Designing a minibinder against a glycerol-3-phosphate dehydrogenase domain

The target was a gammaproteobacterial protein containing a glycerol-3-phosphate dehydrogenase C-terminal domain. Its site was mostly helical, with acidic, aromatic and small nonpolar side chains and some adjoining loop.

Target sequence: GDGGGVDALLPALQACYPQLPEALLHGLARRHGTRTRALLGDAQTVEALGMHFGAGLYAREVDYLVEHEWATHAEDVLWRRTHSGLRLDAAQQARLATYLATPLAPAQAPATNP

Starting binder: SEEERRRAMEEMKALAREIARRLRAVAKEKGLDSEEFRSKADYLERMVNTDDEEDVAKALIMLAVMLRMVRMQ

A model of the two together, with the target as the first chain:
Amino acid sequence: GDGGGVDALLPALQACYPQLPEALLHGLARRHGTRTRALLGDAQTVEALGMHFGAGLYAREVDYLVEHEWATHAEDVLWRRTHSGLRLDAAQQARLATYLATPLAPAQAPATNP
Amino acid sequence: SEEERRRAMEEMKALAREIARRLRAVAKEKGLDSEEFRSKADYLERMVNTDDEEDVAKALIMLAVMLRMVRMQ
């Protein structure tokens, strides 16, 4: 239809990101719609998406949510992704929390830099 | 398996408490430790101290997001 469902977005995403798995692109498009291109940016490979927490949740998506959908909804969105109960187990939730709590690249981690 | 779940919960609680300690320190350092901030942190820490796995997991994730956001300020 004219509104552009996931089926309308997926071919363009596949053309722009041929190295990313179709299932990954489909899931992102379902969750983020037309914002999927902004989320992915120049990340052309699965490795560029960073750490995988489980259930197709990568650091790139987590960072996007915190940065762009933050303040009012980031906590709820991440909670639904991690705790709608059926997606991440306790160890995966702990990895995500550790990632969020670690001041990696953006916070300048002088004690851990080479 | 039940022992594995209990161990995982204690590890989540320990991580959540460490994150909460760090969160309060960074917020105070940045002058962001308003009464509203402290009230929210207190609430989440109470959830960490329950025996409800869902409450502990929710508190863990929310504390971690708060820490990331305070650092971004």
């Amino acid at each position: 239809g004219d509104g552009g469902g996931v089926d309308a977005l997926l071919p363009a995403l596949q053309a722009c990101y041929p190295q990313l798995p179709e299932a990954l692109l489909h899931g992102l498009a379902r969750r983020h719609g037309t914002r999927t291109r902004a989320l992915l940016g120049d990340a052309q490979t699965v490795e560029a998406l960073g750490m995988h927490f489980g259930a197709g949740l990568y650091a790139r998506e987590v960072d996007y949510l915190v940065e762009h959908e933050w303040a009012t909804h980031a906590e709820d969105v991440l909670w639904r992704r991690t705790h709608s109960g059926l997606r991440l187990d306790a160890a995966q939730q702990a990895r995500l929390a550790t990632y969020l709590a670690t001041p990696l690249a953006p916070a300048q981690a002088p004690a851990t830099n080479p | 398996s039940e022992e594995e779940r209990r161990r995982a919960m204690e590890e989540m609680k320990a991580l959540a408490r460490e994150i909460a300690r760090r969160l309060r320190a960074v917020a105070k350092e940045k002058g962001l430790d308003s009464e509203e901030f402290r009230s929210k942190a207190d609430y989440l820490e109470r959830m960490v101290n329950t025996d409800d796995e869902e409450d502990v997991a929710k508190a863990l994730i929310m504390l971690a997001v708060m820490l990331r956001m305070v650092r971004m300020q």

All structures and binding effects described here were computed, not measured. The 73-residue binder met the target mainly through helix 3, with help from helix 1 and a salt bridge from K40 in helix 2 to the target's E75. Each round made paired changes to the incumbent, the best design so far.

In round 1, R22F and R68L were a large setback for predicted binding. The binder's R68, in helix 3, had formed a salt bridge with the target's D63 and hydrogen bonds to the backbone of Y99 and L100, none of which a leucine side chain can make. R22, in helix 1, had only grazed the target's A101, so losing R68 was the likelier cause. The variant could not be placed reliably on the target.

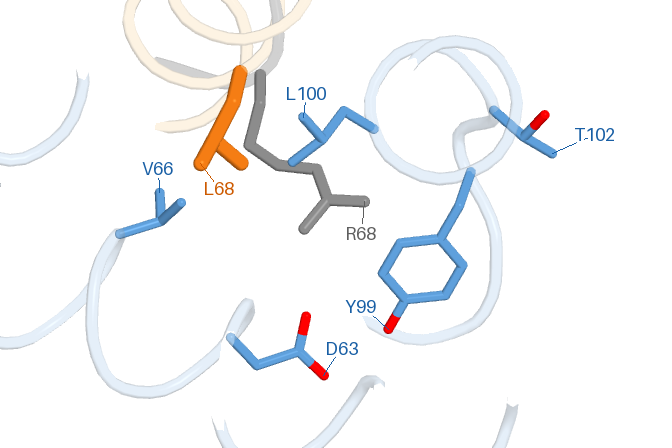
R68L overlaid on the earlier pose, with the old side chain gray, the new one orange, and target residues including D63, Y99 and L100 blue. Throughout, dashed lines are the polar contacts of just the one model drawn; the description keeps to bonds found in a majority of the models.

Round 2 brought R22Q and A57S, and predicted binding held level. Glutamine skimmed the target's A101 as arginine had. In helix 3, serine exchanged alanine's contact with the target's W79 for a hydrogen bond to Q93, possibly an even trade. Neither change was kept.

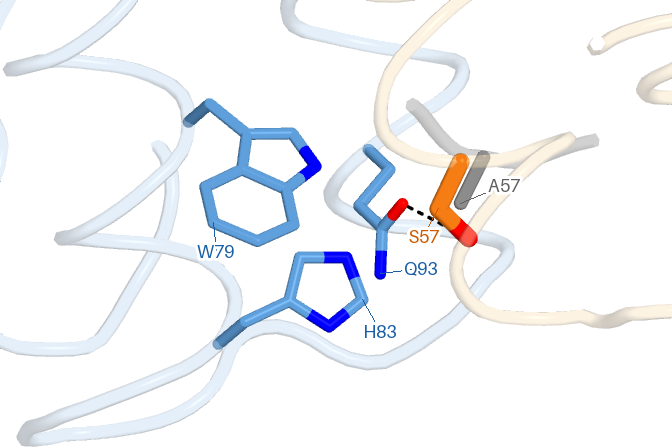
A57S beside the target's W79, H83 and Q93.

With E53K and K58W in round 3, the binder was predicted to hold the target less firmly. Both sat in helix 3, where E53 had no lasting contact and K58 lay against the target's W79. A rigid indole may have fitted worse there than lysine's flexible chain, but no dependable pose emerged to separate this from the charge reversal at 53.

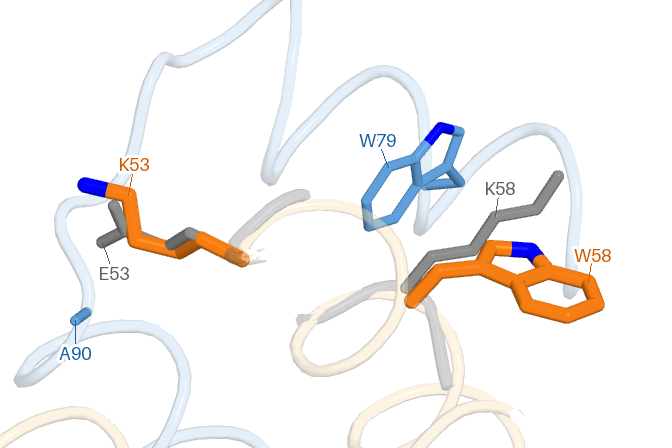
K58W and E53K with the target's W79 and A90.

Round 4's pair, E54Y and R68V, proved strongly affinity-reducing in prediction. The binder's E54, in helix 3, had rested on the target's H83, while short, nonpolar valine could not reproduce R68's bonds. The new contacts remained uncertain, and the loss could not be assigned to either change alone.

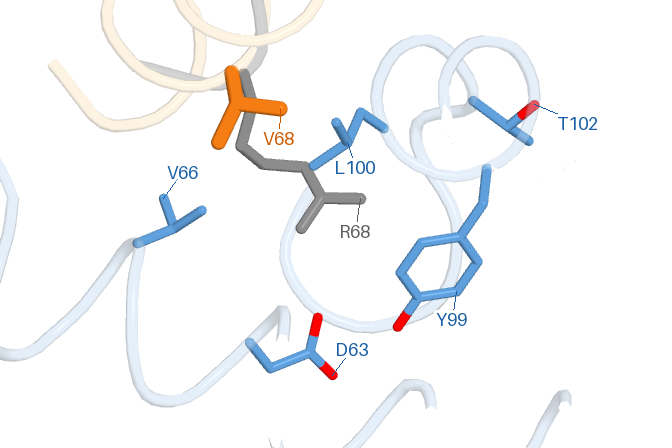
R68V overlaid on the earlier pose, near the target's D63, Y99 and L100.

Round 5 flagged A64Q and R68T for a large predicted loss of affinity. The binder's A64, in helix 3, had nestled against the target's A97 and L100, where glutamine may have been too long. Threonine, though polar, lacked arginine's reach and charge. No convincing bound arrangement was found.

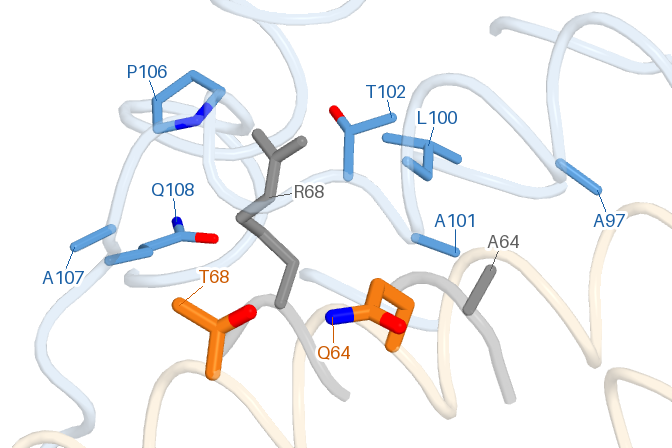
R68T and A64Q near the target's A97, L100, A101 and T102.

With M12L and M62S in place in round 6, predicted binding was far stronger than for the incumbent. In helix 1, leucine kept methionine's contact with the target's A90 and added A94, plausibly a better fit to this shallow nonpolar patch. In helix 3, serine only brushed the target's E75, where methionine had pressed against it, perhaps relieving crowding beside a charged group.

Elsewhere, the binder's E54, L60 and M69 gained contacts with the target's W79, Q93 and V66, respectively, while I61 lost W79 and Q93. The interface seemed to have resettled, and neither change could take sole credit. This design became the incumbent.

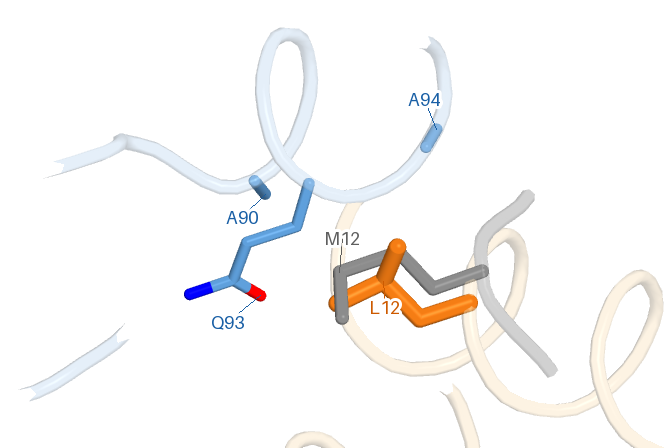
M12L beside the target's A90, Q93 and A94.

Introduced in round 7, L67R and R68I dealt predicted binding a severe setback. The binder's L67, in helix 3, had covered the target's A101, and R68 now lay along V66, L100 and L104 besides making its polar bonds. Moving the positive charge back one position evidently did not compensate, and the variant found no reliable placement.

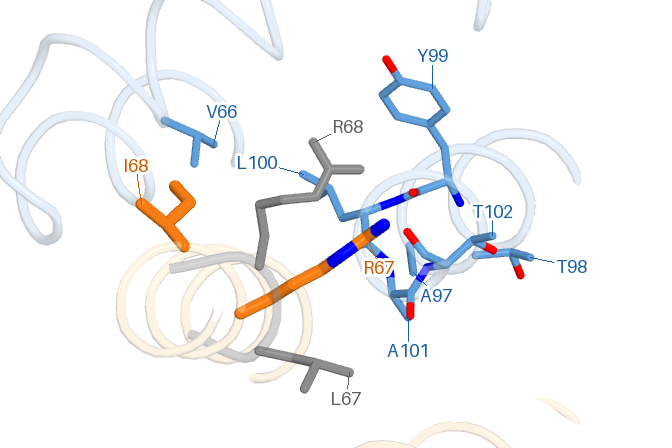
R68I and L67R overlaid on the earlier pose, near the target's V66, Y99, L100 and A101.

Round 8 tested I19K and K58E, and predicted binding worsened sharply. The binder's I19, in helix 1, had rested on the target's A97 and A101, which offer no partner for a charge. Glutamate at 58 also had less hydrocarbon than lysine to lay against the target's W79. Either could have mattered, since the pose was unresolved.

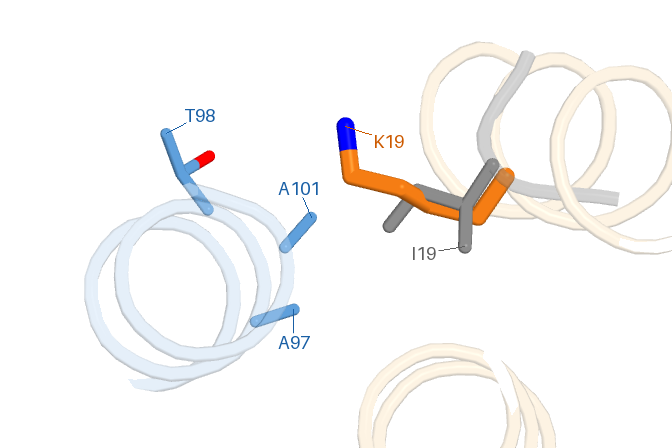
I19K beside the target's A97, T98 and A101.

With K58M and S62H in round 9, the binder held the target less firmly in the model. Methionine preserved the contact with the target's W79, and histidine touched both E75 and W79, so added contact did not ensure a gain. Restored bulk at 62 or the loss of positive charge near the target's acidic residues might have been responsible.

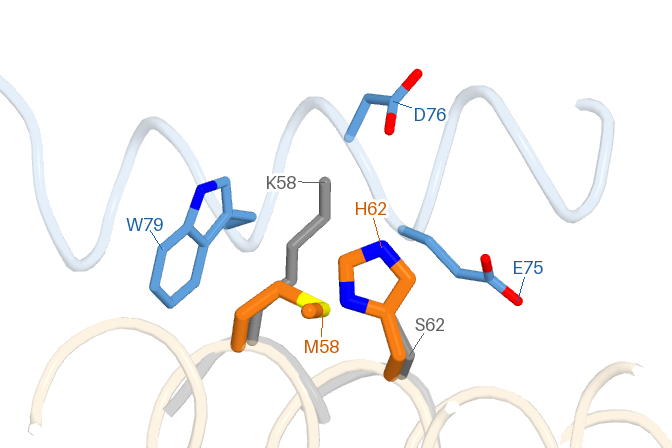
K58M and S62H near the target's E75, D76 and W79.

In round 10, E53H and L60Y were classed as markedly affinity-reducing by prediction. The binder's E53 still had no persistent partner, whereas L60, in helix 3, fitted against the target's Q93 and A97. Tyrosine's ring may have been too large for that space, though there was no trustworthy pose to confirm it.

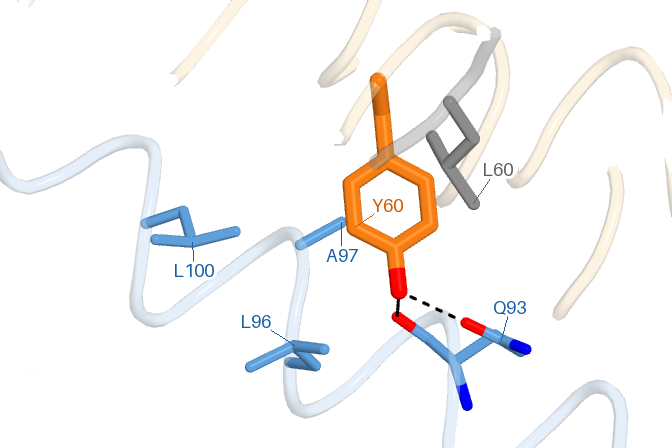
L60Y among the target's Q93, L96, A97 and L100.

Round 11's A8L and A64V signalled a steep drop in predicted affinity, and the binding geometry became uncertain. The binder's A8, in helix 1, had lain at the edge of the target's A90. Valine, like glutamine earlier, enlarged position 64 against the target's A97 and L100, suggesting little spare room, although neither was tested alone.

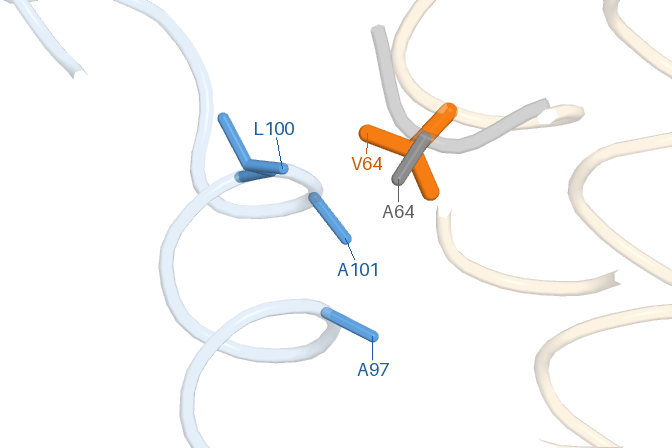
A64V facing the target's A97, L100 and A101.

With I61S and M69T in place in round 12, predicted binding was about the same as for the incumbent. Both shortened helix 3 side chains. Serine gave up isoleucine's contacts with the target's T82 and L96, and threonine only just reached V66 and A71, which methionine had covered. Those nonpolar contacts appeared dispensable, but the pair was not kept.

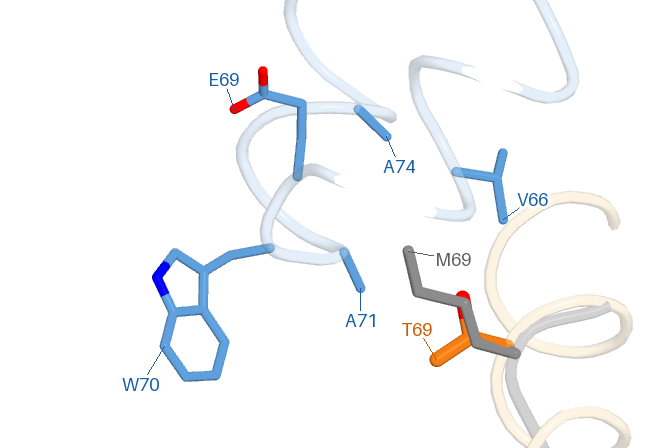
M69T near the target's V66, W70 and A71.

In round 13, R22H and L60Y set predicted binding far back, leaving no credible pose. The binder's R22 had no stable target contact to lose. Tyrosine at 60 had now accompanied a large loss with different partners, strengthening the inference that it crowded the target's Q93 and A97.

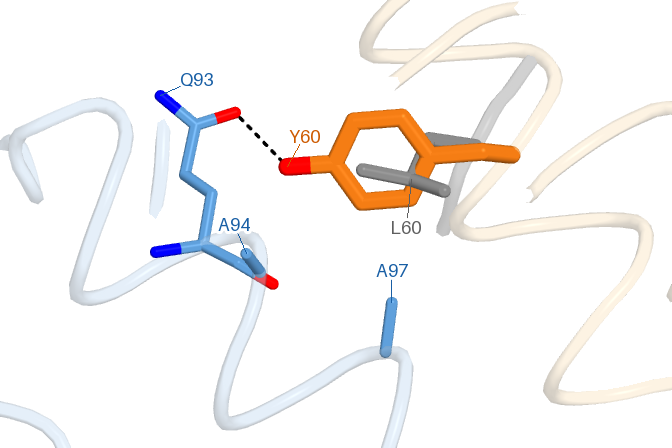
L60Y beside the target's Q93, A94 and A97.

Round 14 turned to L15V and R68Y, and predicted binding fell greatly. Valine shortened a helix 1 side chain that had reached the target's A94. Tyrosine offered length and a hydroxyl but no positive charge for the target's D63. The pose was again undetermined, as with every earlier replacement of R68.

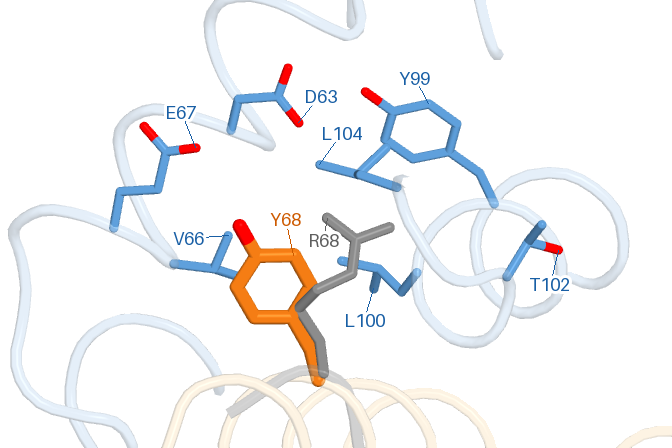
R68Y near the target's D63, V66, Y99, L100 and L104.

With A57S and M69K in round 15, the binder was predicted to hold the target more firmly. Serine again traded the target's W79 for a hydrogen bond to Q93, and the binder's E54 also lost contact with W79. Lysine no longer touched the target's A71 but still lay on V66, adding a hydrogen bond to its backbone. A57S had been part of a neutral pair, which hinted that lysine mattered, but the background differed and neither was isolated. Both changes entered the new incumbent.

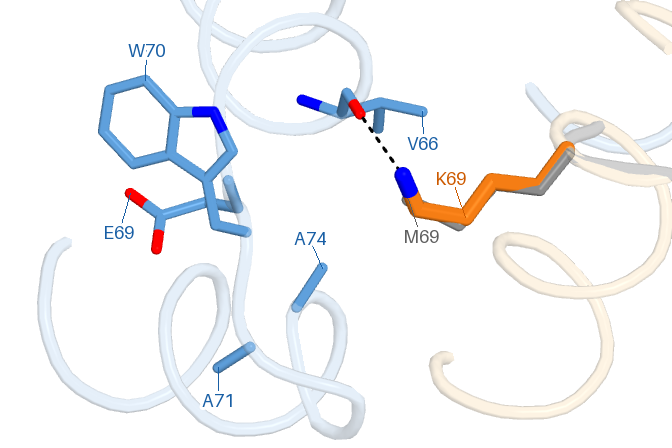
M69K near the target's V66, E69, W70 and A71.

In round 16, I61L and R71H reduced predicted affinity. Leucine shifted from the target's L96 to L78 and W79, and the binder's S62 lost contact with E75. Histidine, in helix 3, still touched the target's P103 but lacked arginine's hydrogen bond to the A101 backbone. Since serine had been tolerated at 61, that missing bond or leucine's new position was a likelier explanation than the loss of L96.

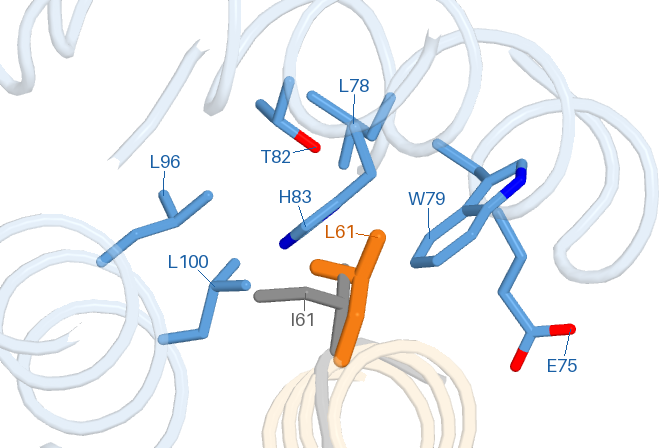
I61L among the target's E75, L78, W79 and L96.

The best design was therefore that of round 15, carrying M12L, A57S, M62S and M69K. It was predicted to bind far better than the start, with a confidently modelled interface.

Final binder: SEEERRRAMEELKALAREIARRLRAVAKEKGLDSEEFRSKADYLERMVNTDDEEDVSKALISLAVMLRKVRMQ

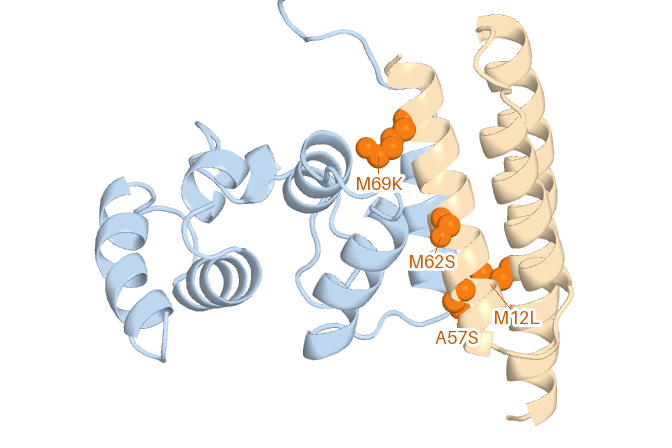
The final complex, with the target pale blue, the binder pale orange and the changed side chains as orange spheres.

For this target, the predictions most consistently favored arginine at binder position 68, reaching the target's D63 and the backbone of Y99 and L100. They also favored nonpolar cover for the target's A90, A94, A97 and A101, supplied by the binder's L12, L15, I19, L60 and L67, with a small alanine at 64. Around this core, the preferred design used lysine at 58 against the target's W79, a small serine at 62, and hydrogen bonds from S57, K69 and R71 to the target's Q93 side chain and V66 and A101 backbones. The K40 salt bridge persisted but went untested, and position 61 seemed not to need bulk. With the caution that changes always came in pairs, the predictions argued against replacing R68 or K58, enlarging 60, 62 or 64, and placing charge against the target's alanines.